# Fitting a nanobody to a DUF2969 domain-containing protein

A lone phenylalanine is the only aromatic residue at this site on the target, a DUF2969 domain-containing protein. Around it, strands and loops display a few aliphatic side chains and many charged ones.

The target sequence: MAKKDKKIEVNVKDIERRHQPVQQVFIGKRLIGEVLADGNRFKALLTADESEFYVRSQEEGLEVVLQQYHLHQG

The starting binder, a 118-residue nanobody: QVQLVQSGGGLVQAGGSLRLSCAASVRFDEISRVGWYRQAPGKQRELVADISRSGRTYYADSGKGRFTISRDNAKNTVYLQMNRLKPEDTAVYYCHAETLSIDVSEAWGQGTQVTVSS

Backbone model:
Amino acid sequence: MAKKDKKIEVNVKDIERRHQPVQQVFIGKRLIGEVLADGNRFKALLTADESEFYVRSQEEGLEVVLQQYHLHQG
Amino acid sequence: QVQLVQSGGGLVQAGGSLRLSCAASVRFDEISRVGWYRQAPGKQRELVADISRSGRTYYADSGKGRFTISRDNAKNTVYLQMNRLKPEDTAVYYCHAETLSIDVSEAWGQGTQVTVSS
Repeated sequence: MAKKDKKIEVNVKDIERRHQPVQQVFIGKRLIGEVLADGNRFKALLTADESEFYVRSQEEGLEVVLQQYHLHQG
Repeated sequence: QVQLVQSGGGLVQAGGSLRLSCAASVRFDEISRVGWYRQAPGKQRELVADISRSGRTYYADSGKGRFTISRDNAKNTVYLQMNRLKPEDTAVYYCHAETLSIDVSEAWGQGTQVTVSS
């Protein structure tokens, strides 16, 4: 009997909002967070509770979104 | 599939008020933000106001202080109250929603004309 493999599919979609780049982060097909420009920095915004985390790069923002998503999976 | 059905709009004299409505075919917990854009003849479509899933509001400078966005979650409807209207507010107003789904990331209403006479 094959065991069920856990698949976590992270998808990223780049959009423009108010003339600024926004990186949307999905698990599967569901939005879990966004990384937005914030002056010289970036901001990670969680979809579930709209918590904001200030970060230095887009890559750090993505990491924060994923980390916070996993911490809230109870 | 998300559908947005608009109502309201029309002709009003300068200084008057109008209330725009936009009913969504899905619950607002499936929508990350919803709001209003407008487009005047010969101009680019511009954001007027939106409201996030938690109720945080944004207003473009052109309507700040005169426009109020609100929503009724039980009716899946968002409203734009427009007060002290000016001729430069004349435009087609579009309801717009961003969803939580990568497959249907956004939806637009059909548009409603607002005409403000001097």

All structures and binding outcomes here come from computation, not measurement. Each variant is built on the best design so far, the incumbent, and compared with it. Numbering is sequential along each chain and follows no antibody scheme. Residues belong to the binder unless marked as the target's.

## 1. Position 56 in CDR2

Following the swap of arginine 56 to lysine, the target is predicted to be bound about as well as by the starting design, which stays the incumbent. Arg56 packs against target Glu50 and forms salt bridges with target Glu50 and Glu52. Lysine keeps only a hydrogen bond to the backbone of target Glu50, so those bridges seem dispensable.

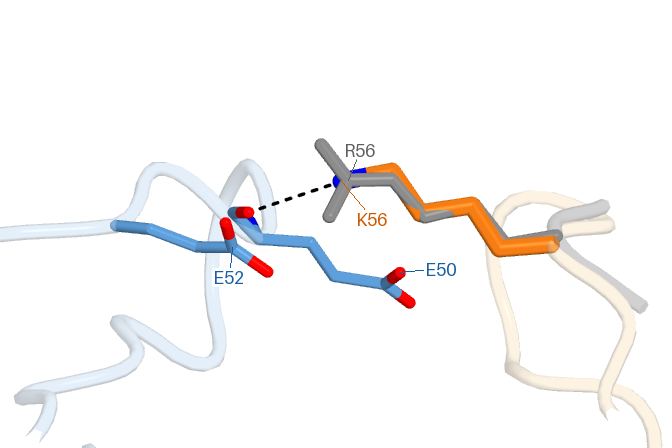
Arginine 56 to lysine beside target Glu50 and Glu52, with the old side chain gray, the new one orange and target residues blue. These views use one predicted model apiece and draw its polar contacts as dashes; the discussion ignores those that don't recur across predictions.

## 2. Positions 33 in CDR1 and 100 in CDR3

For binding, swapping arginine 33 to serine and leucine 100 to glutamine is predicted to be highly detrimental. Arg33 lies against target Arg17, while Leu100 nestles among target Arg30, Leu31 and Thr47. The variant cannot be placed reliably on the target, so its contacts are unknown, and either swap could be responsible.

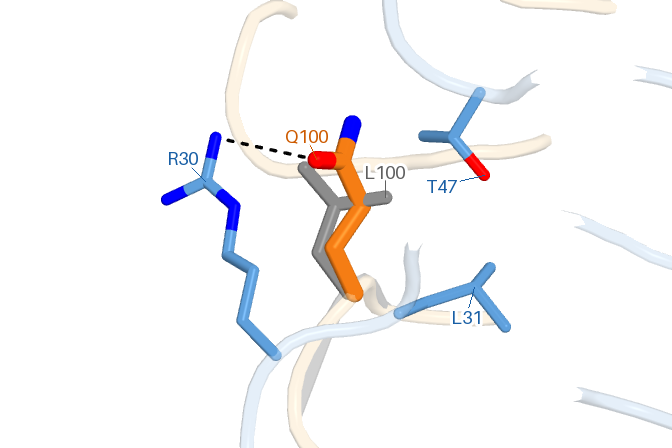
Leucine 100 to glutamine, with target Arg30, Leu31 and Thr47.

## 3. Positions 32 and 33 in CDR1

With serine 32 to valine and arginine 33 to glutamine applied, predicted binding is reduced. Valine packs against target Leu31, which serine only grazes. Glutamine removes a positive charge near target Arg17 but also gives up the packing there, a loss that may outweigh the gains.

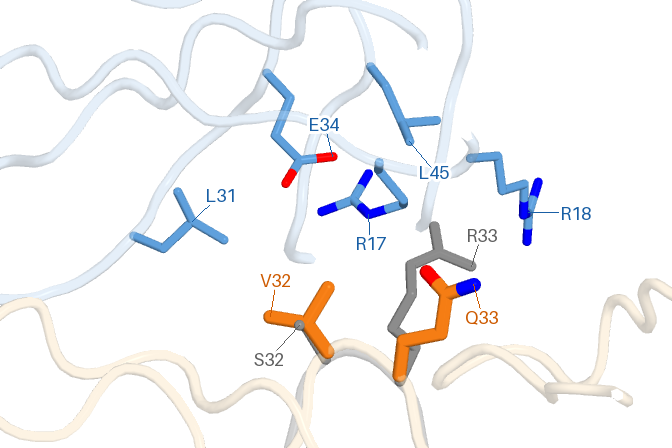
Serine 32 to valine and arginine 33 to glutamine, near target Arg17, Arg18 and Leu31.

## 4. Position 54 in CDR2

Following serine 54 to lysine, the target is expected to be bound better, and this variant becomes the incumbent. Serine's side-chain hydrogen bond to target Glu50 goes, the backbone bond stays, and packing extends to target Asp49. Arg53 also gains a hydrogen bond to the backbone of target Ala48. A long, positive side chain plausibly suits this acidic patch, although no salt bridge appears.

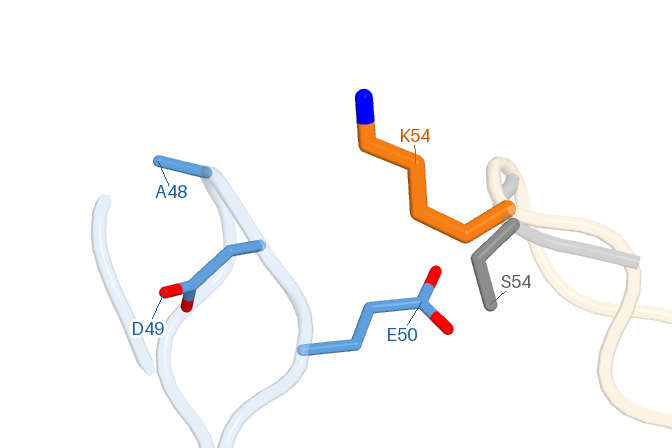
Serine 54 to lysine, with target Ala48, Asp49 and Glu50.

## 5. Positions 32 and 33 in CDR1

For binding, swapping serine 32 to leucine and arginine 33 to isoleucine is computed to be beneficial, and both are carried forward. Leu32 settles against target Leu31. Ile33 preserves the packing on target Arg17 without holding a positive charge near target Arg17 and Arg18. An arginine's hydrocarbon stem can partner a nonpolar side chain, which may explain the fit.

Elsewhere, Arg56 gains contacts with target Glu50 and Glu52, Leu100 gains packing on target Thr47, and Arg53 loses its bond to target Ala48. Neither swap can be credited alone.

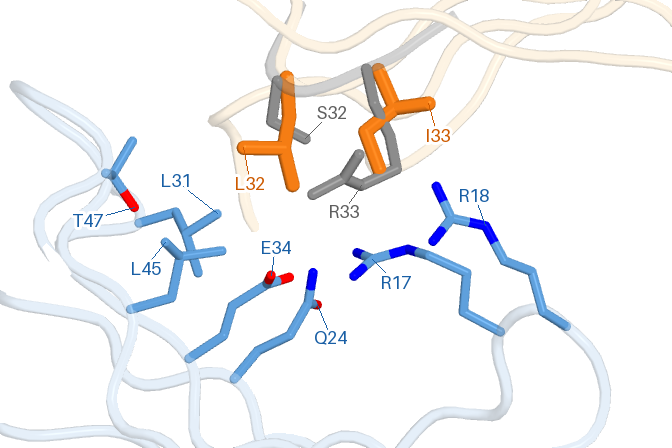
Serine 32 to leucine and arginine 33 to isoleucine, near target Arg17, Arg18 and Leu31.

## 6. Positions 56 in CDR2 and 101 in CDR3

With arginine 56 to lysine and serine 101 to asparagine applied, modelled binding is maintained, and the incumbent stays. Lysine keeps the salt bridge to target Glu52, loses the bonds to target Glu50 and approaches the like charge of target Lys43. Either residue at 101 merely brushes target Phe26 and Lys29.

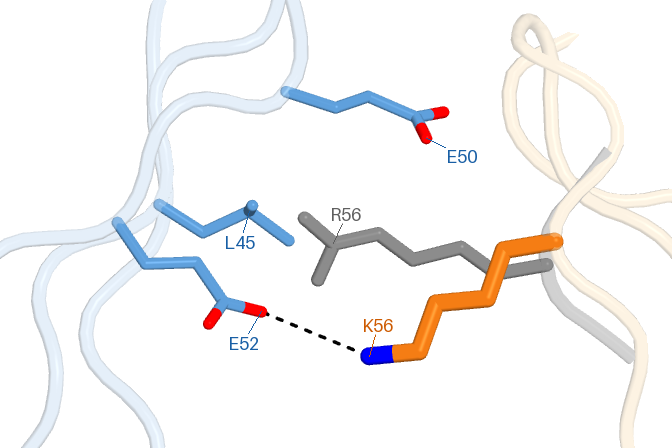
Arginine 56 to lysine, with target Leu45, Glu50 and Glu52.

## 7. Positions 58 in CDR2 and 100 in CDR3

Following tyrosine 58 to glutamine and leucine 100 to glutamate, the target is predicted to be bound far worse. The swaps remove a ring that rests on target Arg18 and put a charge where leucine meets target Leu31. Burying a carboxylate is generally costly, but no dependable structure emerges to show whether that is the cause.

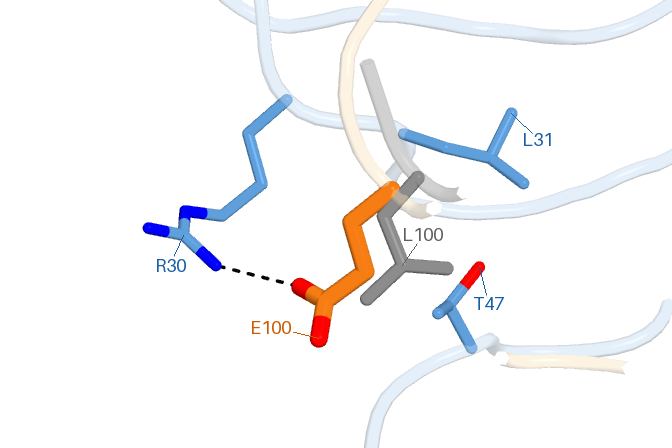
Leucine 100 to glutamate, with target Arg30, Leu31 and Thr47.

## 8. Positions 100 and 102 in CDR3

For predicted binding, swapping leucine 100 to aspartate and isoleucine 102 to leucine is strongly detrimental. Leu102 reproduces isoleucine's contacts with target Phe26 and Lys29. Asp100 still holds target Leu31 but loses target Arg30 and Thr47, and the salt bridge from binder Glu30 to target Arg30 disappears. Suspicion therefore falls mainly on the short, charged aspartate.

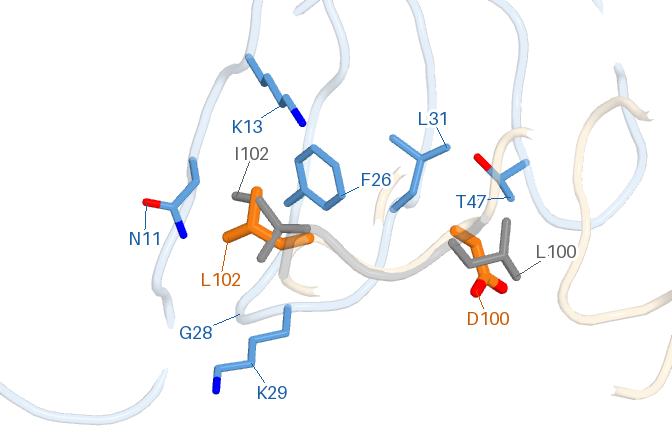
Leucine 100 to aspartate and isoleucine 102 to leucine, near target Phe26, Lys29, Leu31 and Thr47.

## 9. Position 101 in CDR3

With serine 101 to asparagine applied alone, binding is expected to hold level. Both side chains scarcely reach target Phe26 and Lys29, so there is apparently little to gain or lose. Serine stays.

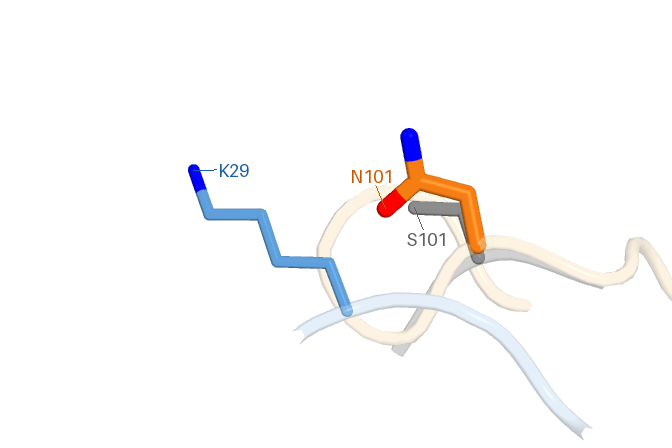
Serine 101 to asparagine, with target Lys29.

## 10. Position 29 in CDR1

Following aspartate 29 to asparagine, the target is predicted to be bound about as well as by the incumbent, which is retained. Either residue only skims target Arg30, suggesting that a negative charge this peripheral contributes little.

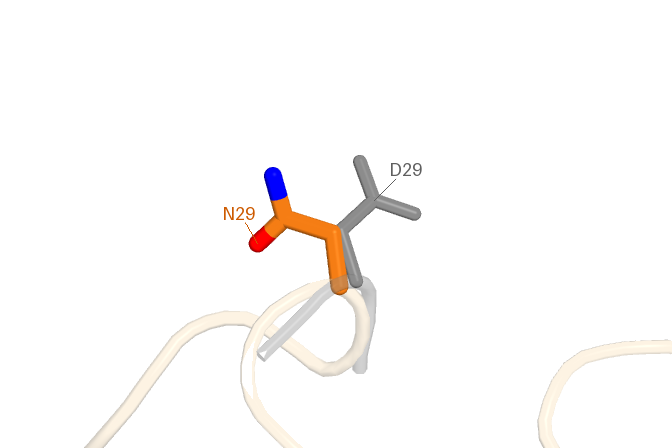
Aspartate 29 to asparagine, with no target residue close enough to draw.

## 11. Positions 33 in CDR1 and 101 in CDR3

For binding, swapping isoleucine 33 to asparagine and serine 101 to tyrosine is computed to be detrimental. Tyr101 adds a hydrogen bond to target Arg30, but Asn33 hardly reaches target Arg17, and Leu100 loses its packing on target Arg30 and Thr47. The new polar contact seems not to repay the lost packing.

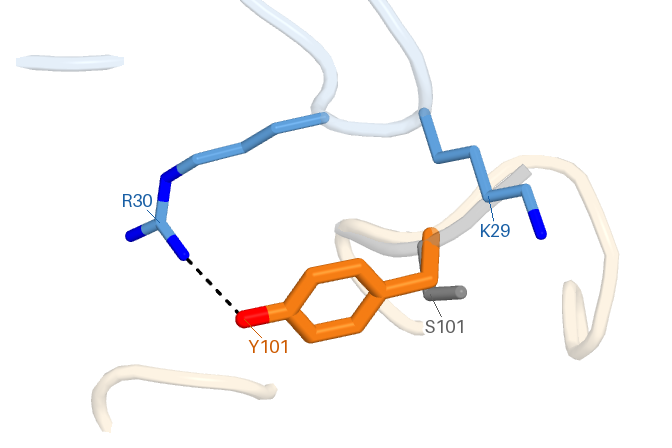
Serine 101 to tyrosine, with target Lys29 and Arg30.

## 12. Position 56 in CDR2

With arginine 56 to lysine applied alone to the present incumbent, predicted binding is maintained, and arginine stays. Lysine again bridges to target Glu52, lets go of target Glu50 and sits near target Lys43. Arginine's richer network apparently offers no clear advantage.

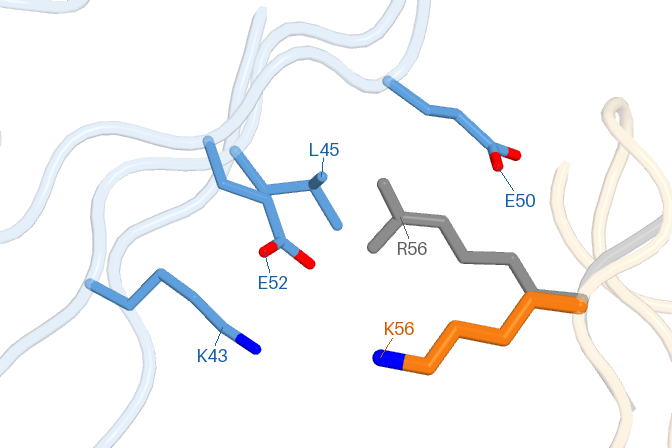
Arginine 56 to lysine, with target Lys43, Leu45, Glu50 and Glu52.

## 13. Position 105 in CDR3

Following serine 105 to glycine, the target is expected to be bound about equally well, so the incumbent stands. Serine's hydrogen bond to target Lys13 is lost, as is the packing of Arg56 on target Glu52, while Lys54 gains a bond to the backbone of target Ala48. These changes may be minor or may cancel.

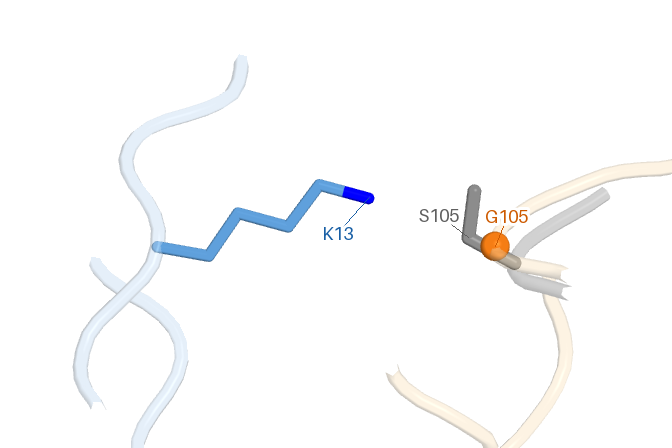
Serine 105 to glycine, with target Lys13.

## 14. Position 54 in CDR2

For modelled binding, lysine 54 to tyrosine is neutral, and lysine is kept. Tyrosine preserves the contacts with target Asp49 and Glu50, and also packs against target Ala48 and bonds to its backbone. Since an uncharged residue does as well, reach may matter more here than charge.

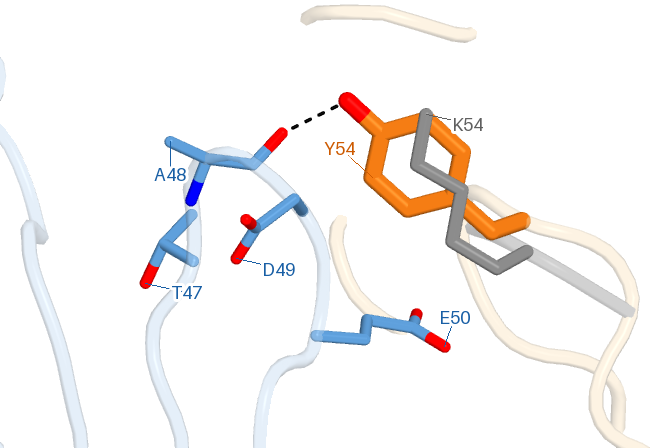
Lysine 54 to tyrosine, with target Thr47, Ala48, Asp49 and Glu50.

## 15. Positions 53 and 58 in CDR2

With arginine 53 to threonine and tyrosine 58 to glutamate applied, predicted binding is reduced. Thr53 keeps the backbone hydrogen bond to target Glu50 and removes a like charge near target Arg30, while Glu58 forms a salt bridge with target Arg18. These favorable-looking changes do not explain the result. Losing the ring's packing on target Arg18 is one possible cause.

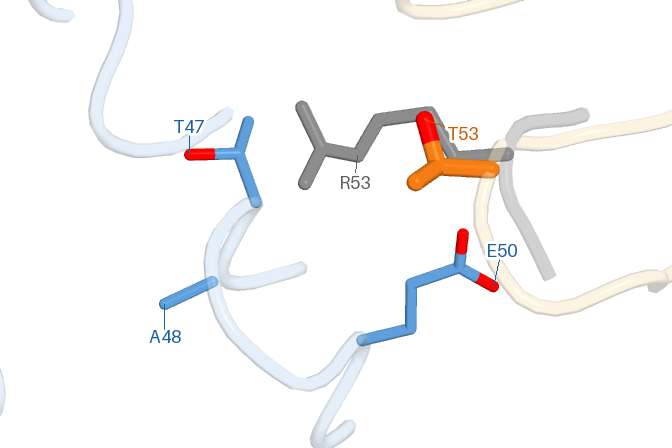
Arginine 53 to threonine, with target Thr47, Ala48 and Glu50.

## 16. Positions 30 and 33 in CDR1

Following glutamate 30 to arginine and isoleucine 33 to asparagine, the target is predicted to be bound far worse. The charge reversal removes the salt bridge to target Arg30, and the new arginine finds no lasting partner. Asn33 again barely meets target Arg17, Leu100 slips from target Arg30 and Thr47, and Ser105 loses target Lys13. The drop exceeds that of variant 11, which shares Asn33, hinting that the reversal adds its own cost.

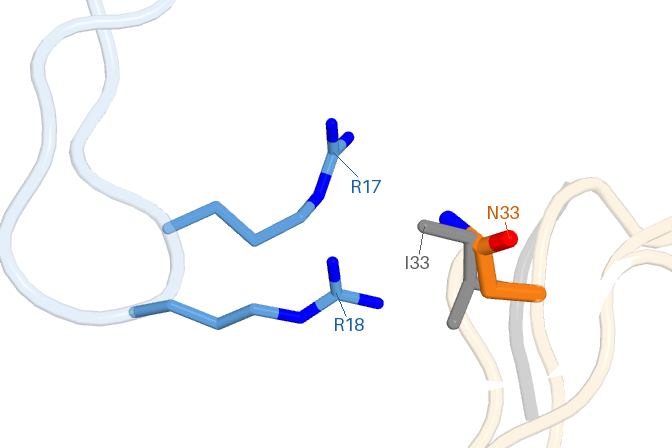
Isoleucine 33 to asparagine, with target Arg17 and Arg18.

## 17. Position 100 in CDR3

For binding, leucine 100 to alanine is predicted to be severely detrimental. The backbone-to-backbone hydrogen bond with target Leu31 survives, but packing against target Arg30, Leu31 and Thr47 vanishes. This swap isolates the leucine side chain and suggests that backbone pairing cannot stand in for its nonpolar bulk.

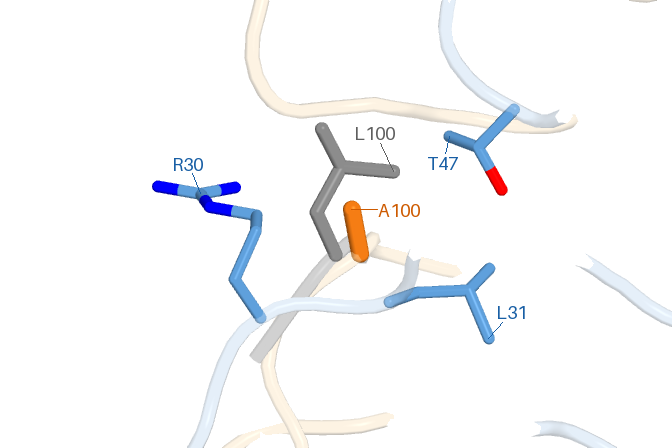
Leucine 100 to alanine, with target Arg30, Leu31 and Thr47.

## 18. Positions 54 in CDR2 and 102 in CDR3

With lysine 54 to glycine and isoleucine 102 to valine applied, computed binding is reduced. Glycine keeps the backbone bond to target Glu50 but loses the packing on target Asp49 and Glu50. Valine retains the contacts with target Phe26 and Lys29. Position 54 is the likelier cause, though valine's smaller size may contribute.

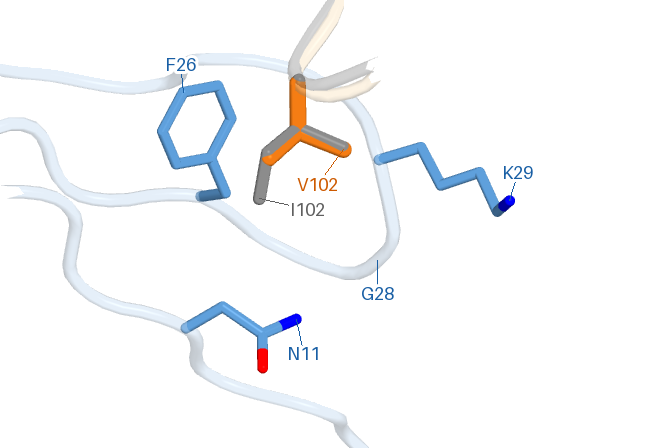
Isoleucine 102 to valine, with target Asn11, Phe26, Gly28 and Lys29.

## What this target wants from a binder

The best design is variant 5, carrying serine 32 to leucine, arginine 33 to isoleucine and serine 54 to lysine. It is predicted to bind far better than the start, with moderate confidence in the modelled interface.

Its sequence: QVQLVQSGGGLVQAGGSLRLSCAASVRFDEILIVGWYRQAPGKQRELVADISRKGRTYYADSGKGRFTISRDNAKNTVYLQMNRLKPEDTAVYYCHAETLSIDVSEAWGQGTQVTVSS

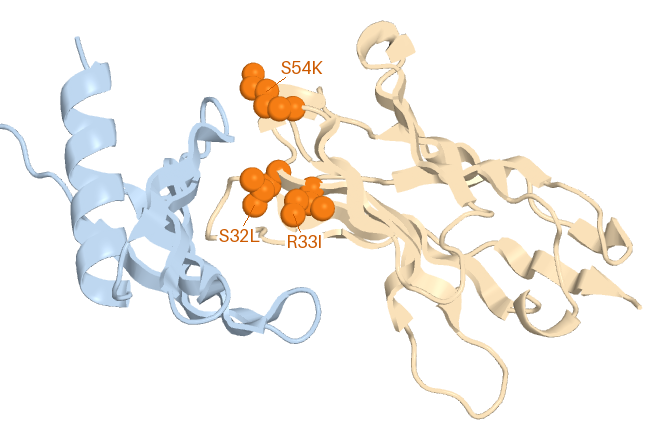
The whole final complex, with the target pale blue, the binder pale orange and side chains that differ from the start as orange spheres.

Above all, the predictions favor leucine at 100, against target Arg30, Leu31 and Thr47. Every variant with a small, polar or acidic replacement fares far worse, though only alanine is tested alone. Nearby, Ile102 packs against target Phe26, and both binder residues pair their backbones with the target's.

In CDR1, the predictions favor nonpolar Leu32 and Ile33 as a pair, facing target Leu31 and Arg17, and probably an acid at 30 opposite target Arg30. In CDR2, they favor a large side chain at 54, lysine or tyrosine, reaching target Asp49 and Glu50. Arginine and lysine serve alike at 56, and Tyr58 seems worth keeping, though it is never changed alone.

Positions 29, 101 and 105 tolerate the modest swaps tried. The changes to avoid are those that surrender packing at 100, 33 or 54, and in these predictions a new hydrogen bond or salt bridge is no assurance that lost packing will be repaid.